Design review of a minibinder against an Actinomycetaceae MarR-type protein

The target is an HTH marR-type domain-containing protein from Actinomycetaceae, or possibly one domain of it: MIQQDEASRYTTPDSSDKHDPSDAEGTRMCAWRIFFEASARLQGILENRLKRQFGLTLSDYNVLLALWESPHHALRMGELAQRVIFSPSRLTYITTHLERDGWIEKTSVKEDRRSSCACLTSQGEEVVKKANALHQGMIREYLLEGFNEEEICDIVRIVQGFGDKLSKIRA

The starting design is a 65-residue minibinder: SLKEALREVIKSLKRVYRSLDEEKEELKKSKDEDAKEIIEILEEIQDIVEFLYMFFRMILRLLDQ

Modelled complex:
Amino acid sequence: MIQQDEASRYTTPDSSDKHDPSDAEGTRMCAWRIFFEASARLQGILENRLKRQFGLTLSDYNVLLALWESPHHALRMGELAQRVIFSPSRLTYITTHLERDGWIEKTSVKEDRRSSCACLTSQGEEVVKKANALHQGMIREYLLEGFNEEEICDIVRIVQGFGDKLSKIRA
Amino acid sequence: SLKEALREVIKSLKRVYRSLDEEKEELKKSKDEDAKEIIEILEEIQDIVEFLYMFFRMILRLLDQ
């Protein structure tokens, strides 16, 4: 039974209306709400700035950054898939969009016509440099200047634990 | 070290993202009305996972400067 503030949910009589930050369970629930909401707000700020300033989605930026970080700003599609979070089919969709907009070029590999390479154009290199600077500035302002190394390690450990639990969830 | 922890969480987030893709593909084979709602929730989770992946990669990049 899922519980929020609703009394009719599948909860025990101990509802969220009795929430007290000093209560160990209530404190952990409050902390998770704050973390999730802050993460979602930061996500929205970055996505909005990328879209308004550069016409890029977060996924677009993810791919462009992987290319920019690579030697010669180019990767075979298989190598690119190893460097990004996306499945190969999702990546193909993104790179087709990026090529249409002039940010990358895709070329066939002569020895294997089923293989292709993605390479930044001059325009793609320029836009990813600007997007990267915007992203770095946001991270410095909203996170690194506000927290010491131990606190950042704590955040990483928490996210690692959350990720482990999500990896085990099956429908 | 912090850098090693960052590398590990980045790998973990990638595995989570791809696991969620697999779950969505299984749910798309279902005719259960709840499957559509669950897929939408998984997509929202994936968006946050992608953001956190990029976030920690940027922190790692800044620490390498």

Binder helix 1 lies along the target's C-terminal helix and reaches the target loop at V84 to F86. Binder helix 2 crosses a largely hydrophobic surface that includes target F36, L42, L58, I139 and L143, with polar S59, N62 and E69 nearby. Every structure and binding outcome here comes from computation, not experiment. Each candidate is made from the best design so far, called the reference, and compared with it.

With E50->K and Y53->S introduced, the binder's predicted affinity falls. In the reference, binder E50 hydrogen bonds to the side chain and backbone of target S59, while binder Y53 bonds to the backbone of target R83 and rests on I85. The candidate has no reliable pose, and the charge reversal cannot be separated from the loss of the ring.

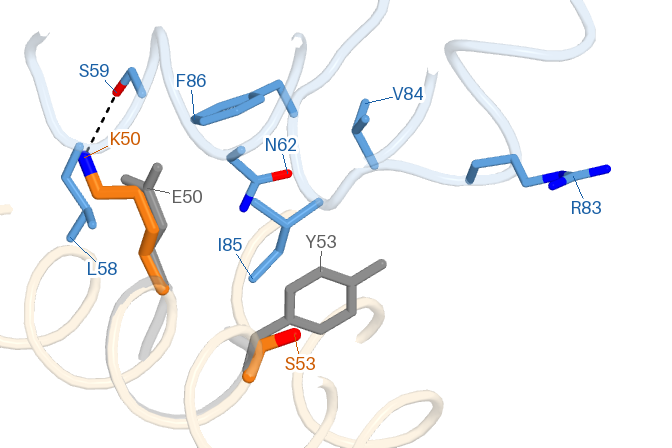
E50->K and Y53->S near target S59, R83 and I85, with old side chains gray, new ones orange and target residues blue. Each close-up shows one of several predicted models, with close polar atoms joined by dashes; the text goes by what most predictions agree on, which may be fewer bonds.

The M58->Y variant is predicted to bind less strongly than the reference. Binder M58 lies against target H135, Q136 and I139. A rigid ring may fit there less easily than flexible methionine, though the modelled complex is too uncertain to show this.

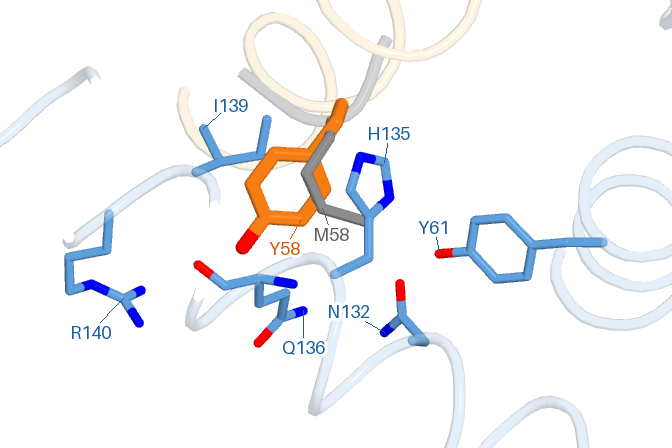
M58->Y beside target H135, Q136 and I139.

If the binder undergoes F51->L, the complex is expected to form about as readily. The phenylalanine contacts target L42, Q43, L46, L58 and M138, whereas leucine meets S39 and Q43. Binder L52 and F55 pick up target F35 and L42 respectively, which may compensate.

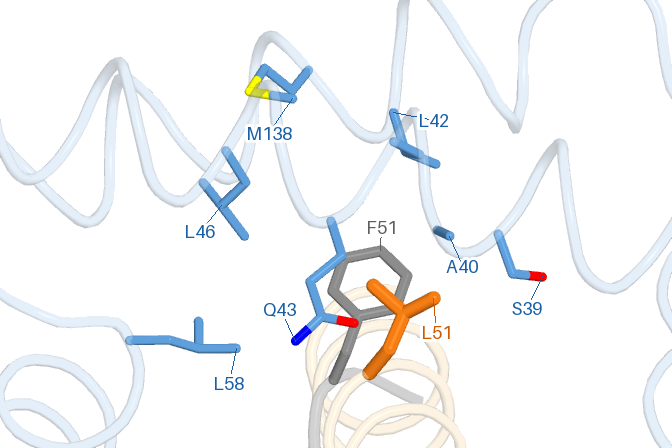
F51->L among target S39, L42, Q43 and L46.

Carrying L27->E, the binder is predicted to attach about as firmly. Binder L27 touches A171, the last target residue, and the glutamate finds no lasting partner. That terminal contact appears to be worth little.

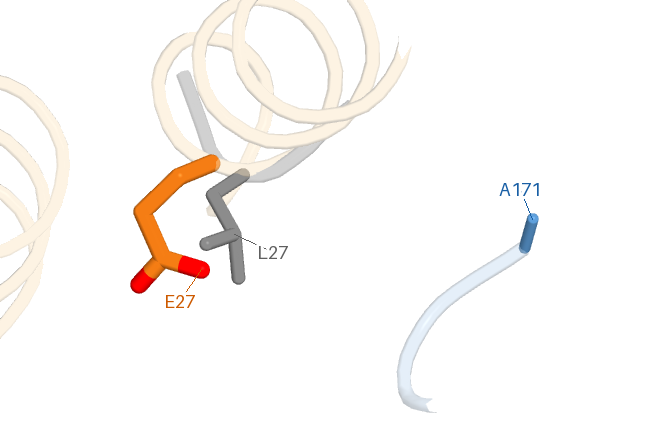
L27->E near target A171.

With I59->G introduced, computed affinity holds steady. Binder I59 packs against target L143, while glycine only grazes I139 and L143. Binder M54 gains target H135 as some other contacts lapse, and the isoleucine seems dispensable.

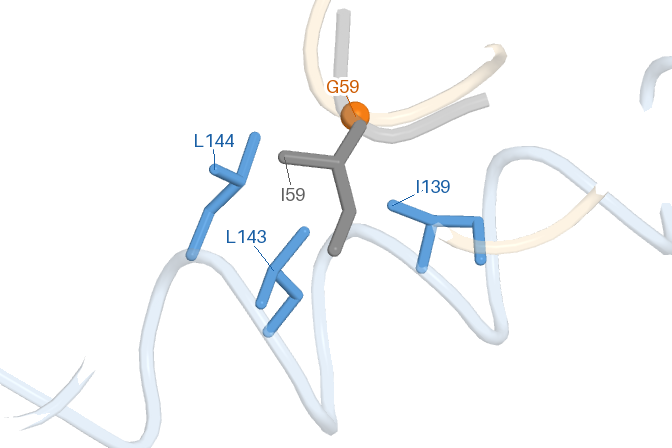
I59->G beside target I139, L143 and L144.

The variant with E50->K and Y53->E is predicted to bind far less strongly than the reference. It cannot be placed with confidence, and it again replaces the side chains that bond to target S59 and R83. It differs from the first candidate only at binder position 53, so glutamate seems worse there than serine, perhaps because a charge sits poorly against hydrophobic target I85.

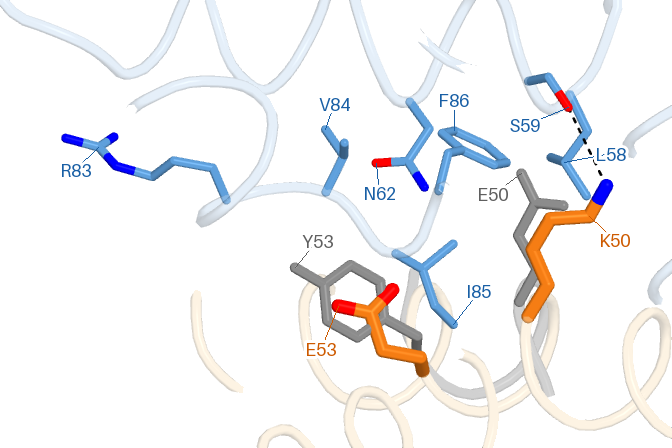
E50->K and Y53->E near target S59, R83 and I85.

If the binder undergoes E23->W, the modelled complex forms about as readily. Binder E23 lies against target R170 and bonds to the backbone of A171, while tryptophan keeps no stable contact. Neighbouring binder E22 forms a salt bridge with target R170, possibly covering the loss.

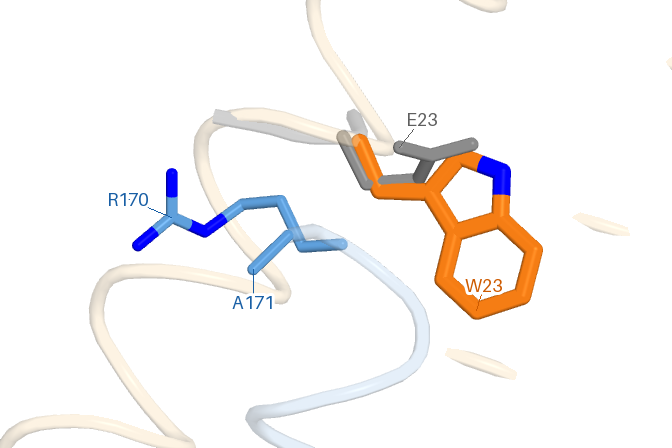
E23->W near target R170 and A171.

Carrying V9->I and Y53->F, the binder is expected to attach with similar firmness. Binder I9 keeps target V159 and Q160 but loses V156, and other helix 1 packing thins. Binder F53 gives up the hydrogen bond to target R83 yet covers V84 and I85, suggesting that the ring matters more than the hydroxyl.

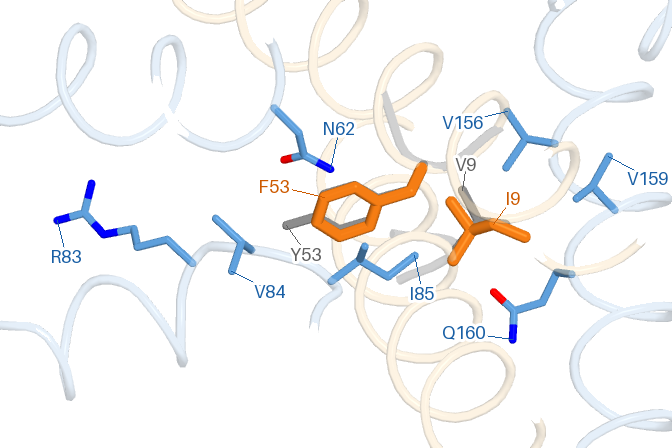
V9->I and Y53->F with target V84, I85, V159 and Q160.

With K14->M and F55->L introduced, predicted affinity is essentially unchanged. Methionine loses the lysine's bond to the backbone of target Q82 but stays against I85. Leucine reaches target I139 and L143 as the phenylalanine does, so preserved nonpolar packing may be enough at both positions.

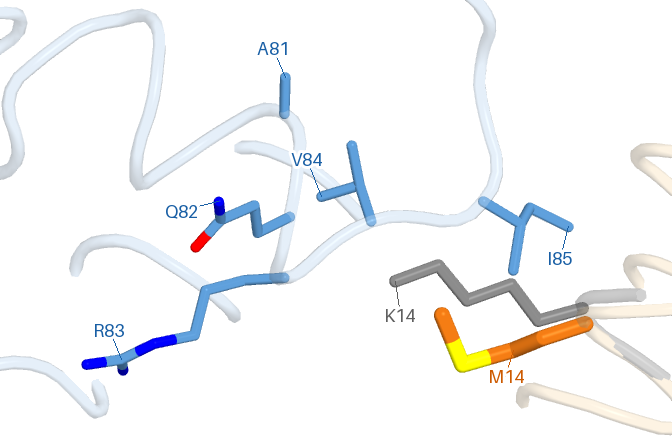
K14->M beside target Q82 and I85.

The variant with E23->L and F51->V is computed to bind less strongly than the reference, and no dependable pose emerges. Since binder position 23 tolerates tryptophan, suspicion falls on the valine, which may be too short to reach the target surface around L42 and Q43. Neither mutation is tested alone.

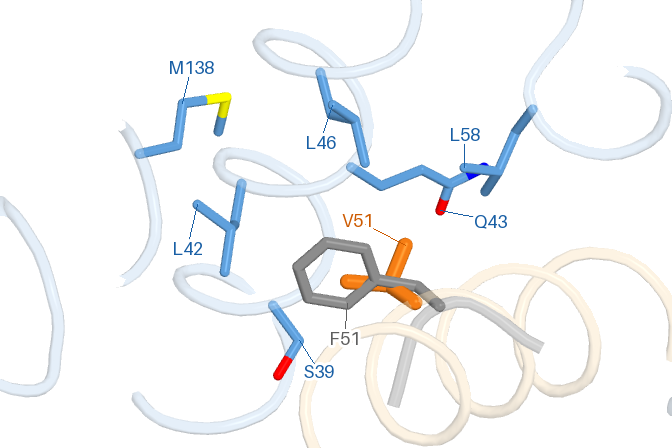
F51->V among target L42, Q43, L46 and L58.

If the binder undergoes D47->N and F55->L, the complex is predicted to form about as readily. Binder residue 47 only brushes target Q43 in either form, and this time binder L55 keeps target L143 but not I139. Binder E50 loses its bond to the backbone of target S59, while binder D21 gains target S87, with no evident net effect.

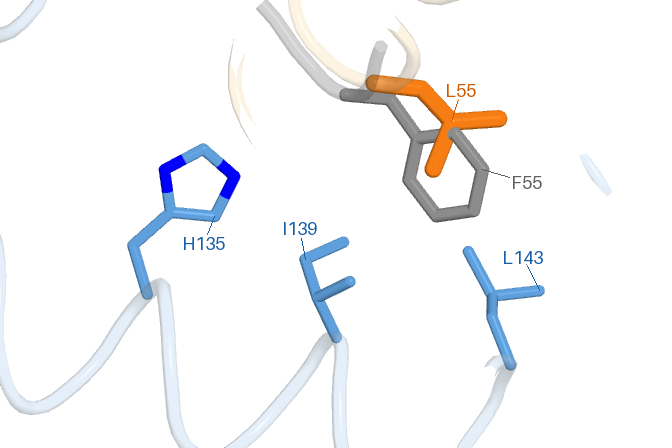
F55->L beside target H135, I139 and L143.

Carrying K14->E and F51->Y, the binder is expected to attach less firmly. There is no trustworthy pose to inspect, but either mutation could be responsible. Glutamate cannot donate the lysine's hydrogen bond to the backbone of target Q82, and tyrosine brings a hydroxyl toward nonpolar target L42, L46 and L58.

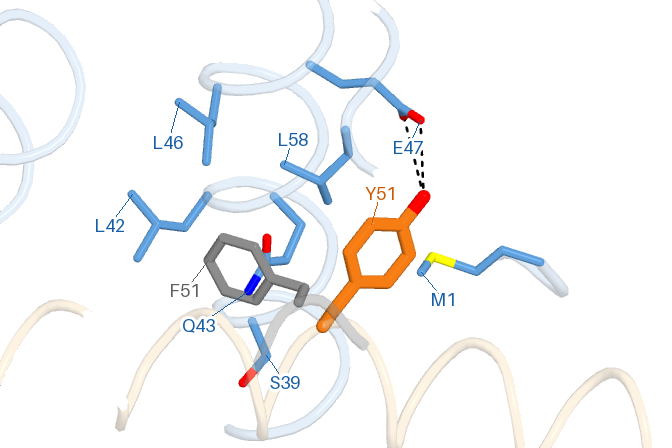
F51->Y among target L42, Q43, L46 and L58.

With R61->N introduced, modelled affinity stays level. Binder R61 leans on target W68 and forms a salt bridge with E69. Asparagine retains a hydrogen bond to that glutamate, which may suffice. The starting design is still the reference, with no mutation carried forward.

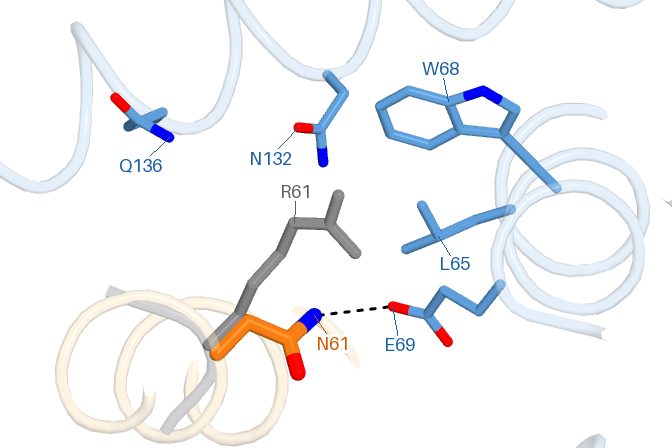
R61->N near target W68 and E69.

The variant with I48->H and M54->S is predicted to bind far more strongly, and it becomes the reference. Where binder I48 contacts only target F36, histidine hydrogen bonds to S39 and Q43 and packs against S39 and A40. Serine gives up the methionine's packing on target Y61 and N62, making only light contact with L58, N62 and H135. Histidine's ability to pair with polar side chains is a plausible source of the gain, but relief of crowding at binder position 54 could also contribute, and no candidate separates them.

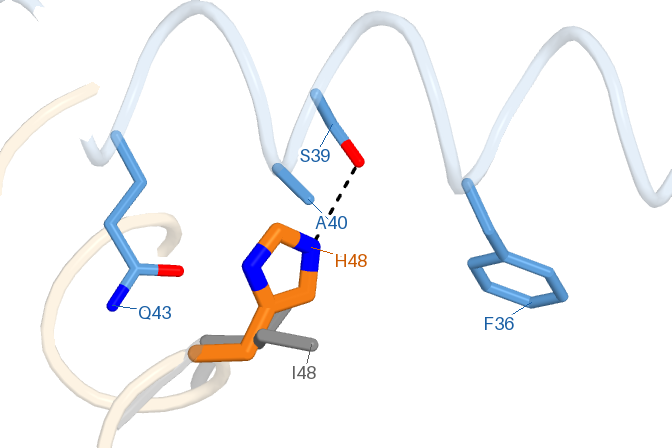
I48->H beside target F36, S39, A40 and Q43.

If this reference undergoes Y53->W, the complex is expected to form more readily, and the mutation is kept. Tryptophan loses the tyrosine's bond to the backbone of target R83, holds V84 and I85, and extends to N62. Binder E50 also gains target I85. The broader ring probably covers this surface better, perhaps helped by the small serine now next to it.

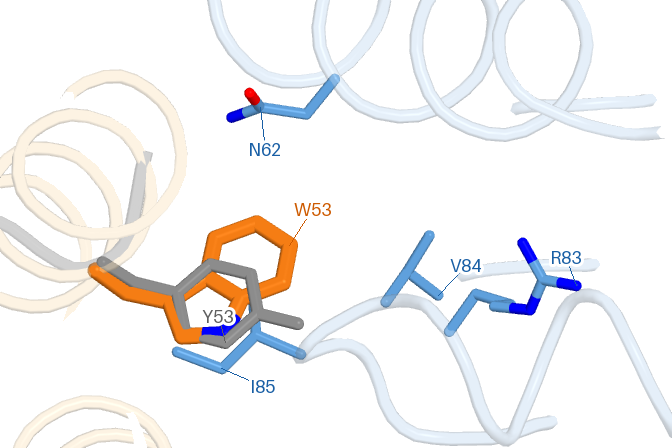
Y53->W against target N62, R83, V84 and I85.

Carrying V16->A and M58->Y, the binder is predicted to attach less firmly, so the reference stands. Tyrosine keeps the methionine's partners and adds a hydrogen bond to target N132. Alanine stays on target G163 and L166 and trades packing on S167 for a backbone hydrogen bond. However, bonds from binder S54 to target N62 and from binder Y17 to target R90 disappear. Given its earlier result alone, the tyrosine is the likelier cause, and its new bond may come at the expense of fit elsewhere.

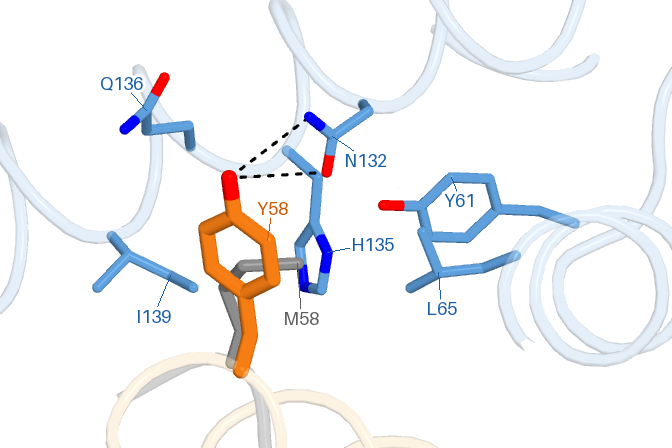
M58->Y beside target N132, H135, Q136 and I139.

With M58->Y and R61->K introduced, predicted affinity falls sharply, and neither is kept. The tyrosine still meets target H135, Q136 and I139. In the reference, binder R61 rests on target W68, forms a salt bridge with E69 and bonds to N132, whereas lysine scarcely reaches E69. Binder S54 again loses its bond to target N62. Giving up the arginine's contacts may compound the cost of the tyrosine.

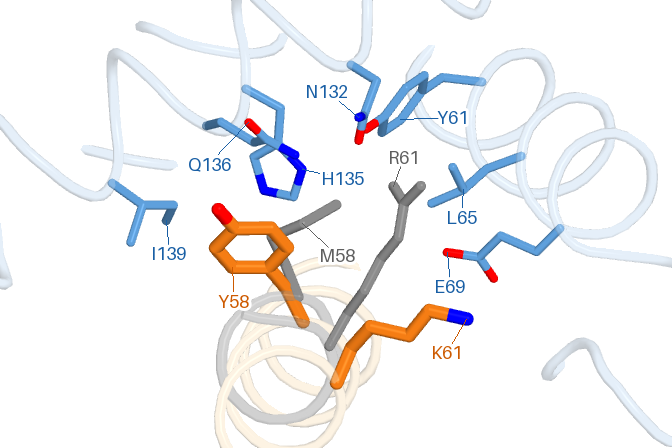
M58->Y and R61->K near target E69, N132, H135 and Q136.

The variant with V16->A and I59->L is computed to bind more strongly than the reference, and both mutations are carried forward. Alanine again sits on target G163 and L166 with a backbone bond to S167, while binder S12 and S19 gain bonds to the backbones of target Q160 and S167. The smaller side chain may let the helices draw closer. Leucine shifts the contact at binder position 59 from target L143 to L144. Either mutation, or both, could supply the gain.

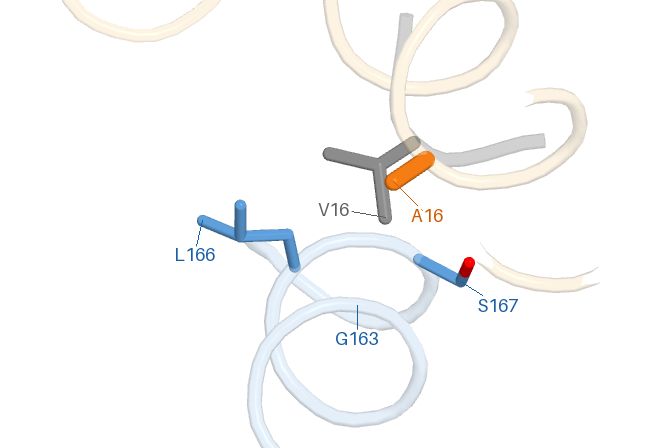
V16->A against target G163, L166 and S167.

This last candidate is the best overall, with predicted binding far better than that of the starting design. It carries V16->A, I48->H, Y53->W, M54->S and I59->L, and its interface is modelled with confidence.

Its sequence is: SLKEALREVIKSLKRAYRSLDEEKEELKKSKDEDAKEIIEILEEIQDHVEFLWSFFRMLLRLLDQ

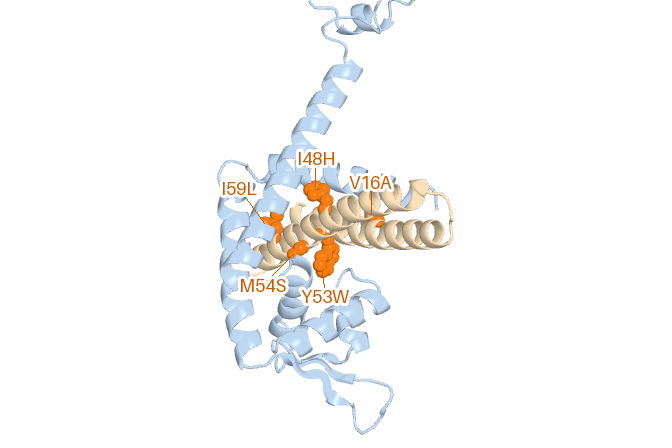
The whole final complex, with the target pale blue, the binder pale orange and side chains that differ from the start as orange spheres.

On binder helix 2, the predictions favor hydrophobic packing interspersed with well-placed polar groups. Binder H48 bonds to target S39 and Q43, and is favored together with a small S54, which bonds to target N62 in the final model. Tryptophan at binder position 53, spanning target N62, V84 and I85, is the only gain traced to a single mutation. Binder E50 supplies hydrogen bonds to target S59 and N62. Binder positions 51 and 55 accept phenylalanine or leucine, position 58 prefers methionine to tyrosine, and position 61 suits a side chain that bonds to target E69, as arginine and asparagine do.

On binder helix 1, the favored design keeps nonpolar L2, L6, V9 and L13 along the target's C-terminal helix and sets a small alanine at position 16 against target G163, a change favored in combination with leucine at 59 on helix 2. Binder positions 23 and 27, near the target's tail, appear to matter little. The predictions argue against tyrosine at binder position 58, especially with lysine at 61, and against lysine at 50 combined with serine or, worse, glutamate at 53. Valine or tyrosine at 51 and glutamate at 14 are also suspect, although each appears only alongside another mutation.